# Designing a minibinder against shikimate kinase

Shikimate kinase is a bacterial enzyme that phosphorylates shikimate on the route to aromatic amino acids. The site considered here spans helices and loops, and mixes nonpolar with charged side chains.

Target sequence: MKNIVLTGFMGTGKTTVGKKVATTLHFNFIDTDKLVEKMAGMSVAEIFEKHGEEYFRKLEKAAVIKASRLKNHVIATGGGVVLNPSNIVQLRKNGVIILLKARPEVILRNISKTKDRPLLAVEDPEKRIRELLEEREPFYRFADYTIDVSDKTIEEVAEEVIRAYIKLKGR

Starting binder, 68 residues: MRRKLSKIDYFLLMDEMFLFKRELKRKGFREIKRRYRAFRRFLKENGATFFLRELERVFRAYLRRRRQ

The two are predicted to dock like this:
């Protein structure tokens, strides 16, 4: 069975939705950031501190290749995966690419639910998130299907992912 | 007192640095200097040492280019 690949900005629910979808389909779940950490033997933060961003992107690309060879997986992608189009090409070889998107105010609300305030160094955080999403927009266009999660429950989004997957997996 | 950076914090700060670098090419010196000082203060207050070093490197290179 082809994989389900979730892309999207932080705060769109890739992990939570992805785990729900995996449970429902009896698929396994994997997160590319966690795979990078496993491959490196250290946290994402430690990778950046010791080796820098270029090294992290190398590991990320390798993690994508490993994940793309899996079957019956829901793959939640780290936020930077879409920024290198070769990653999406690789994942599409045996996967359906589904973008989870949300309005900036919803993203801000979701990332503000964590125990610490988000590190947004601006007076108007919602505007900054909009700007970041605008930068990401060309890279998100390569998805096979897009789901706006803004006003939906985790369960509703998971059902929509499954419906899109069933429709698209034969192509 | 330093805050331990989460994965989310780290990726948000990477995006902020990316936007700052783009603004260097689009905004005037007075605006860039104001944004640099605000971003530096924010990074210091939150113990974001890696990003603070990167910001200083980027801004120093920017200043060097302006003097040529």
């Amino acid at each position: 069975m082809k994989n389900i690949v979730l892309t999207g900005f932080m705060g769109t629910g890739k992990t939570t939705v992805g785990k729900k979808v995996a449970t429902t389909l009896h698929f396994n779940f994997i997160d590319t950031d966690k795979l990078v950490e496993k491959m490196a033997g250290m946290s994402v933060a430690e990778i950046f501190e010791k080796h820098g961003e270029e090294y992290f992107r190398k590991l990320e690309k390798a993690a994508v290749i490993k994940a793309s060879r899996l079957k019956n997986h829901v793959i939640a992608t780290g936020g930077g995966v879409v920024l290198n189009p070769s990653n999406i090409v690789q994942l599409r070889k045996n996967g359906v690419i589904i973008l989870l998107k949300a309005r900036p105010e919803v993203i801000l609300r979701n990332i503000s639910k964590t125990k610490d305030r988000p590190l947004l160094a601006v007076e108007d955080p919602e505007k900054r998130i909009r700007e970041l999403l605008e930068e990401r927009e060309p890279f998100y266009r390569f998805a096979d299907y897009t789901i706006d999660v803004s006003d939906k429950t985790i369960e509703e989004v998971a059902e929509e992912v499954i419906r899109a997957y069933i429709k698209l997996k034969g192509r | 007192m330093r805050r331990k950076l989460s994965k989310i914090d780290y990726f948000l700060l990477m995006d902020e640095m990316f936007l700052f670098k783009r603004e260097l090419k689009r905004k005037g010196f007075r605006e860039i200097k104001r944004r640099y000082r605000a971003f530096r203060r924010f990074l210091k207050e939150n113990g974001a040492t890696f990003f603070l070093r990167e910001l200083e490197r980027v801004f120093r290179a920017y200043l060097r280019r302006r003097r040529q």

All structures and outcomes here are computed, not measured, and may be mistaken. Each mutant carries edits to the binder and is compared with the current lead, initially the starting design.

## Mutant 1

Binding under p.Arg3Phe, p.Leu12Val and p.Asn46Asp is predicted to be impaired. In the lead, Arg3 hydrogen-bonds to the backbone of target Arg117, Arg3 and Asn46 lie against target Leu119, and Leu12 meets target Met10, Pro118 and Leu120. The mutant has no reliable modelled placement, and the edits' effects cannot be separated.

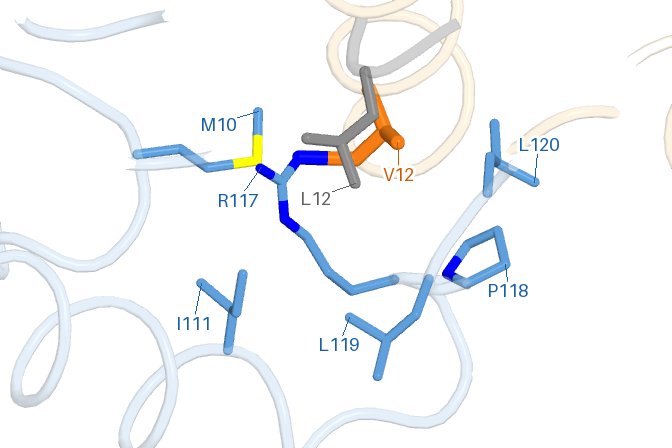
The p.Leu12Val edit near target Met10, Pro118 and Leu120, with the old side chain gray, the new one orange and target residues blue. These views use one predicted model apiece and draw its polar contacts as dashes; the description keeps to bonds found in a majority of the models.

## Mutant 2

The p.Arg53Ser variant is predicted to perform on par with the current lead, which is kept. Binder Arg53 only grazes target Glu49, and serine makes no lasting contact, so little seems to be at stake.

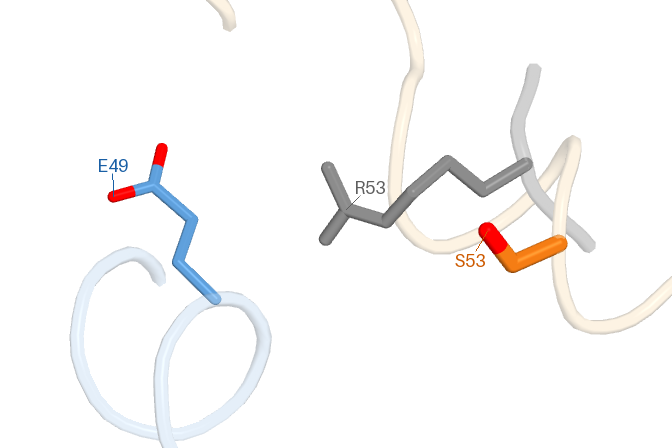
The p.Arg53Ser edit with target Glu49.

## Mutant 3

Think of p.Phe39Trp with p.Phe42Trp as neutral for predicted binding. Binder Phe42 rests on target Leu119, Leu120 and Ala121, whereas tryptophan only brushes Pro118. Position 39 loses a faint contact with target Ala121, and binder Arg3 loses its hydrogen bond. These contacts appear dispensable, but the edits are not retained.

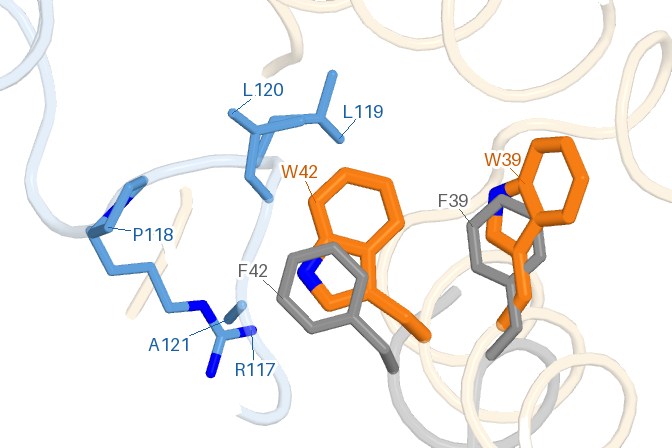
The p.Phe42Trp and p.Phe39Trp edits with target residues Arg117 to Ala121.

## Mutant 4

For p.Lys7Tyr, predicted affinity falls. Binder Lys7 forms a salt bridge with target Asp33, which uncharged tyrosine cannot reproduce. Lost charge or added bulk could be responsible, but the mutant's placement is too uncertain to tell.

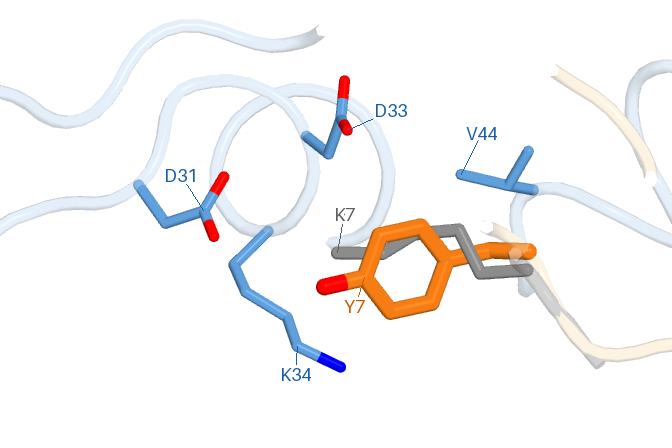
The p.Lys7Tyr edit near target Asp33 and Val44.

## Mutant 5

Applied to this binder, p.Asp9Arg is predicted to be severely detrimental. Binder Asp9 sits against target Leu119, in a loop that also carries Lys115 and Arg117. A long, positive side chain plausibly suits this neighbourhood poorly, though no dependable pose emerges to confirm it.

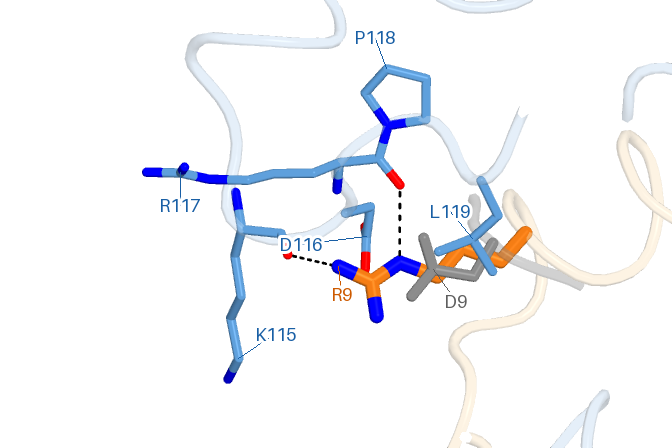
The p.Asp9Arg edit with target residues Lys115 to Leu119.

## Mutant 6

Modelled binding under p.Arg3Ile and p.Leu12Ile is impaired, and the complex is poorly defined. Isoleucine cannot supply the side-chain hydrogen bonding of binder Arg3. At position 12, it branches nearer the backbone than leucine and may fit less well against target Met10 and Leu120. Either edit could matter.

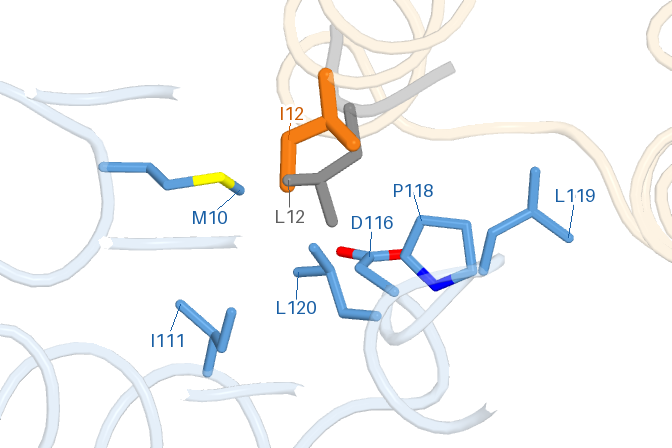
The p.Leu12Ile edit near target Met10, Pro118 and Leu120.

## Mutant 7

The variant with p.Leu12Val and p.Arg22Trp is predicted to perform worse than the current lead. Valine shortens a nonpolar contact residue, and tryptophan removes the charge that pairs binder Arg22 with target Glu135. The new contacts cannot be assigned with confidence. Leu12 again comes under suspicion, though it is never edited alone.

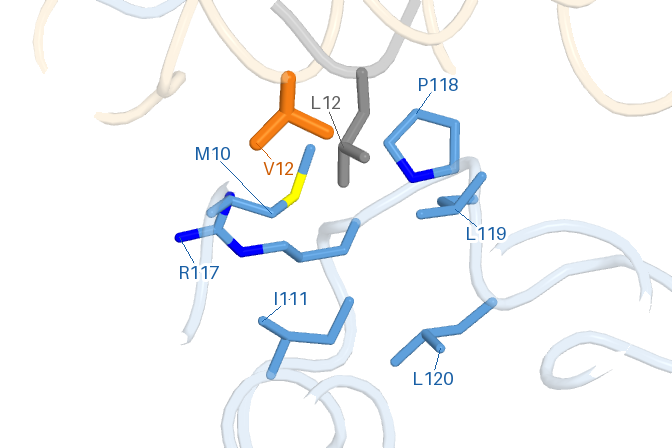
The p.Leu12Val edit near target Met10, Ile111 and Leu120.

## Mutant 8

Think of p.Asp9Trp as a predicted downgrade to binding. The model finds no convincing arrangement with tryptophan replacing the aspartate beside target Leu119. Together with the arginine result, this suggests that binder position 9 prefers a small side chain, a negative one, or both.

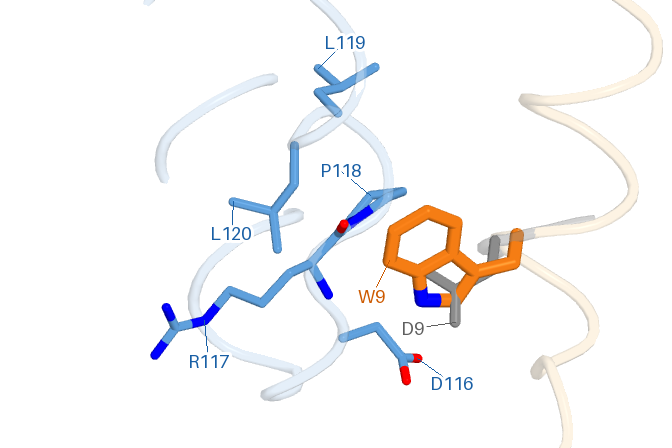
The p.Asp9Trp edit with target residues Asp116 to Leu120.

## Mutant 9

With p.Tyr10Phe and p.Glu16Met, computed affinity stays level, and the lead is unchanged. Binder Phe10 keeps tyrosine's contact with target Phe48 and adds Val44 and Ala45. Binder Met16 gives up glutamate's salt bridge to target Arg128 and sits only loosely there. A gain may offset a loss, or both may be minor.

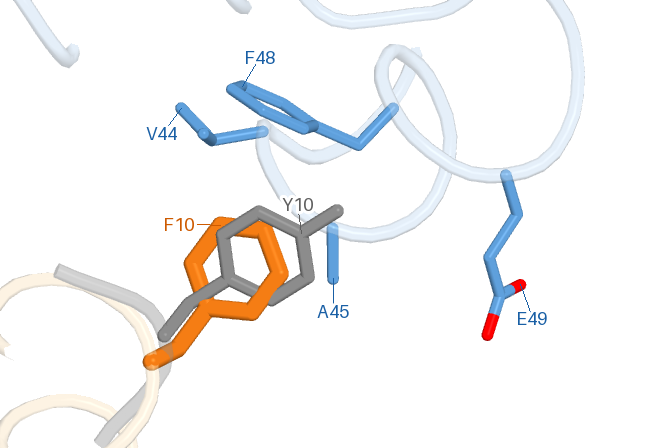
The p.Tyr10Phe edit with target Val44, Ala45, Phe48 and Glu49.

## Mutant 10

Together, p.Met14Ala and p.Arg35Asp are predicted to be highly beneficial, and this mutant becomes the current lead. Binder Met14 presses on target Phe48 and Arg57, which alanine scarcely reaches. Binder Arg35 lies near the likewise positive target Arg128, while aspartate makes no persistent contact. Relief of crowding, of repulsion, or of both may explain the gain.

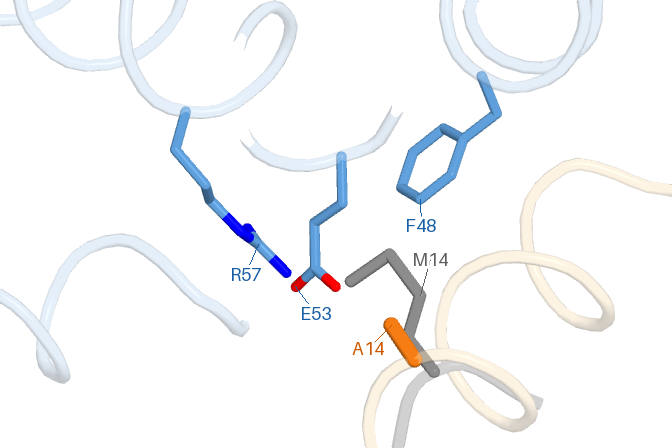
The p.Met14Ala edit with target Phe48, Glu53 and Arg57.

## Mutant 11

Predicted binding under p.Tyr10Leu, p.Phe11His and p.Asp15Gln is impaired. Binder Leu10 lacks tyrosine's hydrogen bond to target Glu49. Binder His11 hydrogen-bonds to target Asp33 and Arg57 but loses phenylalanine's packing on Val44 and Phe48. Binder Gln15 trades the salt bridge with target Arg136 for a hydrogen bond. The binder shifts, and the new polar contacts apparently fail to compensate.

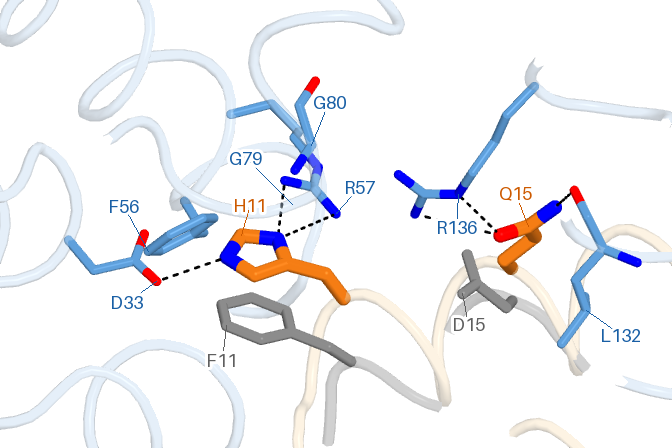
The p.Phe11His and p.Asp15Gln edits with target Asp33, Phe56, Arg57, Leu132 and Arg136.

## Mutant 12

The variant with p.Leu12Phe and p.Asp15Glu is expected to perform worse than the current lead. Binder Phe12 adds target Ile111 and Pro118 to leucine's partners, and Glu15 keeps the salt bridge with target Arg136. The contacts do not explain the decline, although both side chains are larger and may fit less comfortably.

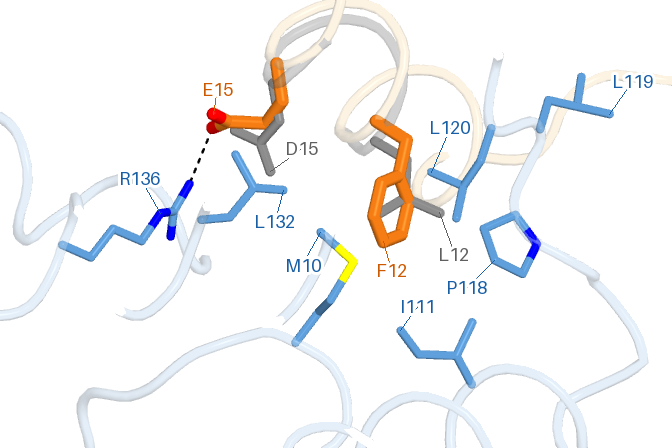
The p.Leu12Phe and p.Asp15Glu edits with target Met10, Ile111, Pro118 and Arg136.

## Mutant 13

Think of p.Phe18Trp as a predicted upgrade to binding, carried forward in the new lead. Binder Phe18 hardly reaches target Glu135, whereas tryptophan nestles against Leu83, Leu132, Glu135, Arg136 and Phe139. The larger ring probably fills a partly nonpolar hollow. Binder Arg26 also gains a salt bridge to target Glu135. Binder Lys7 loses its bridge to target Asp33, so that pairing seems not to be essential.

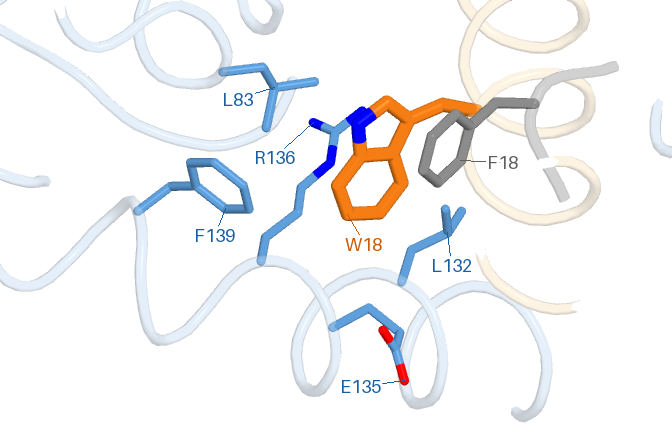
The p.Phe18Trp edit with target Leu83, Leu132, Glu135, Arg136 and Phe139.

## Mutant 14

With p.Glu16Asn and p.Glu23Leu, predicted affinity falls. Binder Asn16 replaces the salt bridge to target Arg128 with hydrogen bonds to that residue and the Leu120 backbone. Binder Leu23 removes a negative charge near target Glu131 but makes little contact. Since the mutant with methionine at position 16 holds level, the lost bridge alone is a doubtful explanation.

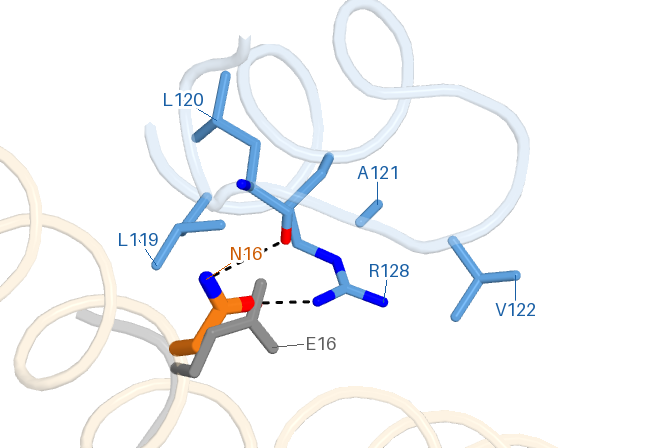
The p.Glu16Asn edit with target Leu120, Ala121 and Arg128.

## Mutant 15

The pair p.Ser6Tyr and p.Leu19Asn is predicted to be strongly detrimental, leaving no trustworthy pose. Binder Ser6 lightly touches target Ala45 and Lys115, while Leu19 lies along target Arg128, Leu132 and Glu135. Making that nonpolar contact polar is a plausible cause, but the bulky tyrosine may also interfere.

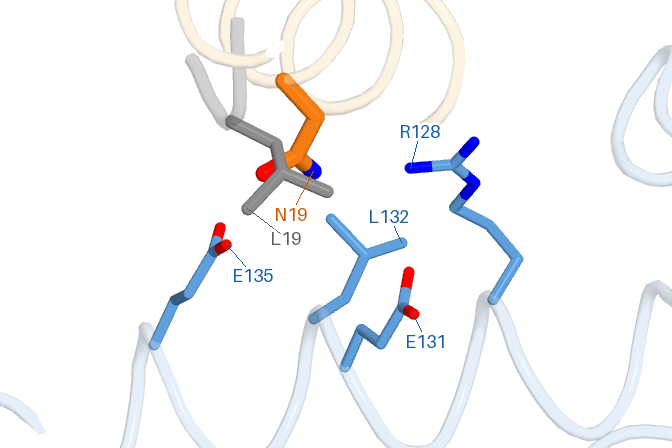
The p.Leu19Asn edit with target Arg128, Glu131, Leu132 and Glu135.

## Mutant 16

Computed binding under p.Asp9Tyr, p.Tyr10Phe and p.Phe11Arg is greatly impaired, and the binder moves. Binder Tyr9 loses the salt bridge that aspartate makes with target Lys115 in the current lead. Binder Phe10 still meets target Ala45 and Phe48. Binder Arg11 pairs with target Asp33 and Glu60, but approaches the positive Arg57 and leaves Val44 and Phe48. Earlier mutants point toward positions 9 and 11, without isolating either here.

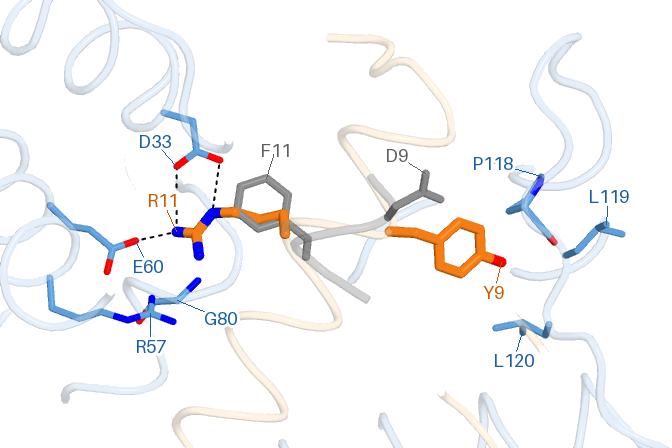
The p.Phe11Arg and p.Asp9Tyr edits with target Asp33, Arg57, Glu60, Pro118 and Leu119.

## Mutant 17

The variant with p.Ala14Arg and p.Trp18Asp is predicted to perform far worse than the current lead. Binder Arg14 gains a salt bridge to target Glu53 but brings positive charge near Arg57. Binder Asp18 gives up tryptophan's broad packing and merely skims target Glu135. The pose shifts, consistent with a preference for little bulk at position 14 and a large ring at 18.

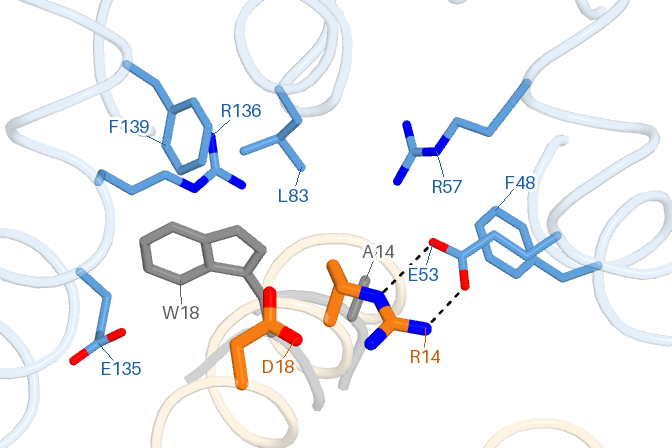
The p.Trp18Asp and p.Ala14Arg edits with target Glu53, Arg57, Leu83, Glu135 and Phe139.

## Mutant 18

Think of p.Leu13Ile, p.Ala38Arg and p.Phe51Glu as a predicted upgrade, making this mutant the current lead. Binder position 13 has no stable target contact before or after. Binder Arg38 now grazes target Ala121 and Glu123, and Glu51 touches target Phe48 and Glu53 more lightly than phenylalanine does. Elsewhere, binder Phe11 gains contact with target Met10. The edited residues' own contacts do not account for the improvement.

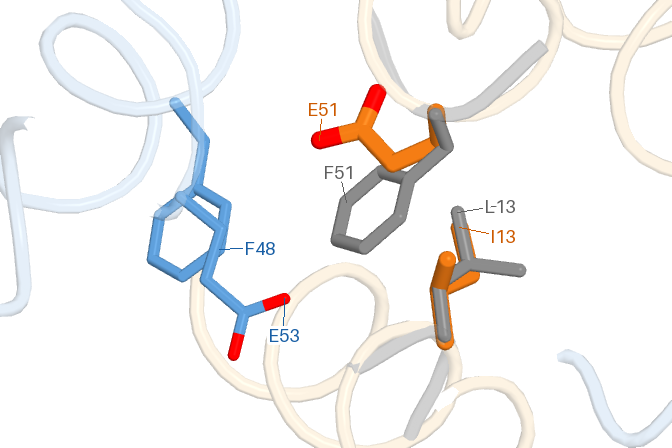
The p.Phe51Glu and p.Leu13Ile edits, shown with target Phe48 and Glu53.

## The resulting design

Mutant 18 is the best design overall, with a confidently modelled interface and much better predicted binding than the start. It carries p.Leu13Ile, p.Met14Ala, p.Phe18Trp, p.Arg35Asp, p.Ala38Arg and p.Phe51Glu.

Final sequence: MRRKLSKIDYFLIADEMWLFKRELKRKGFREIKRDYRRFRRFLKENGATFELRELERVFRAYLRRRRQ

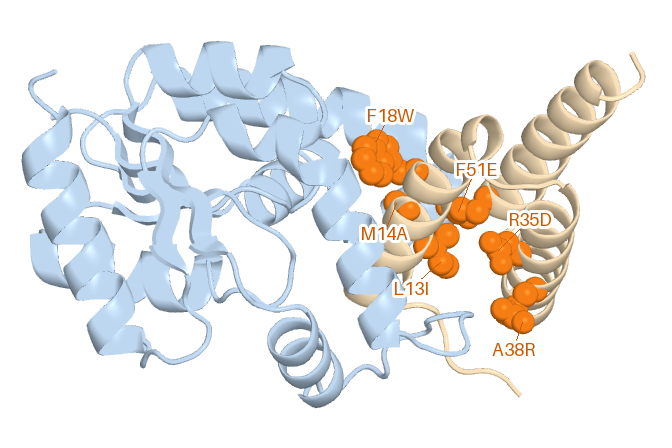
The final complex, with the target pale blue, the binder pale orange and side chains that differ from the start as orange spheres.

## What the predictions favor

The binder's first helix carries most of the interface. The predictions favor aromatic residues at binder positions 10 and 11, against target Phe48 and its neighbours, and leucine at 12 and 19, against target Met10 and Leu132 respectively. Tryptophan at 18, reaching target Leu83 and Phe139, is the only improvement traced to a single edit.

Around this core, the favored binder residues are Lys7 near target Asp33, Asp9 beside the Leu119 loop, Asp15 opposite Arg136, and Arg22 opposite Glu135. A small residue at binder position 14 and removal of the positive charge at 35 are favored jointly.

The predictions discourage bulk at binder positions 9 and 14, polar replacements at 11, 18 and 19, and reshaping Leu12, although much of this evidence comes from combined edits. Extra hydrogen bonds or salt bridges do not appear to repay the loss of well-fitted nonpolar packing.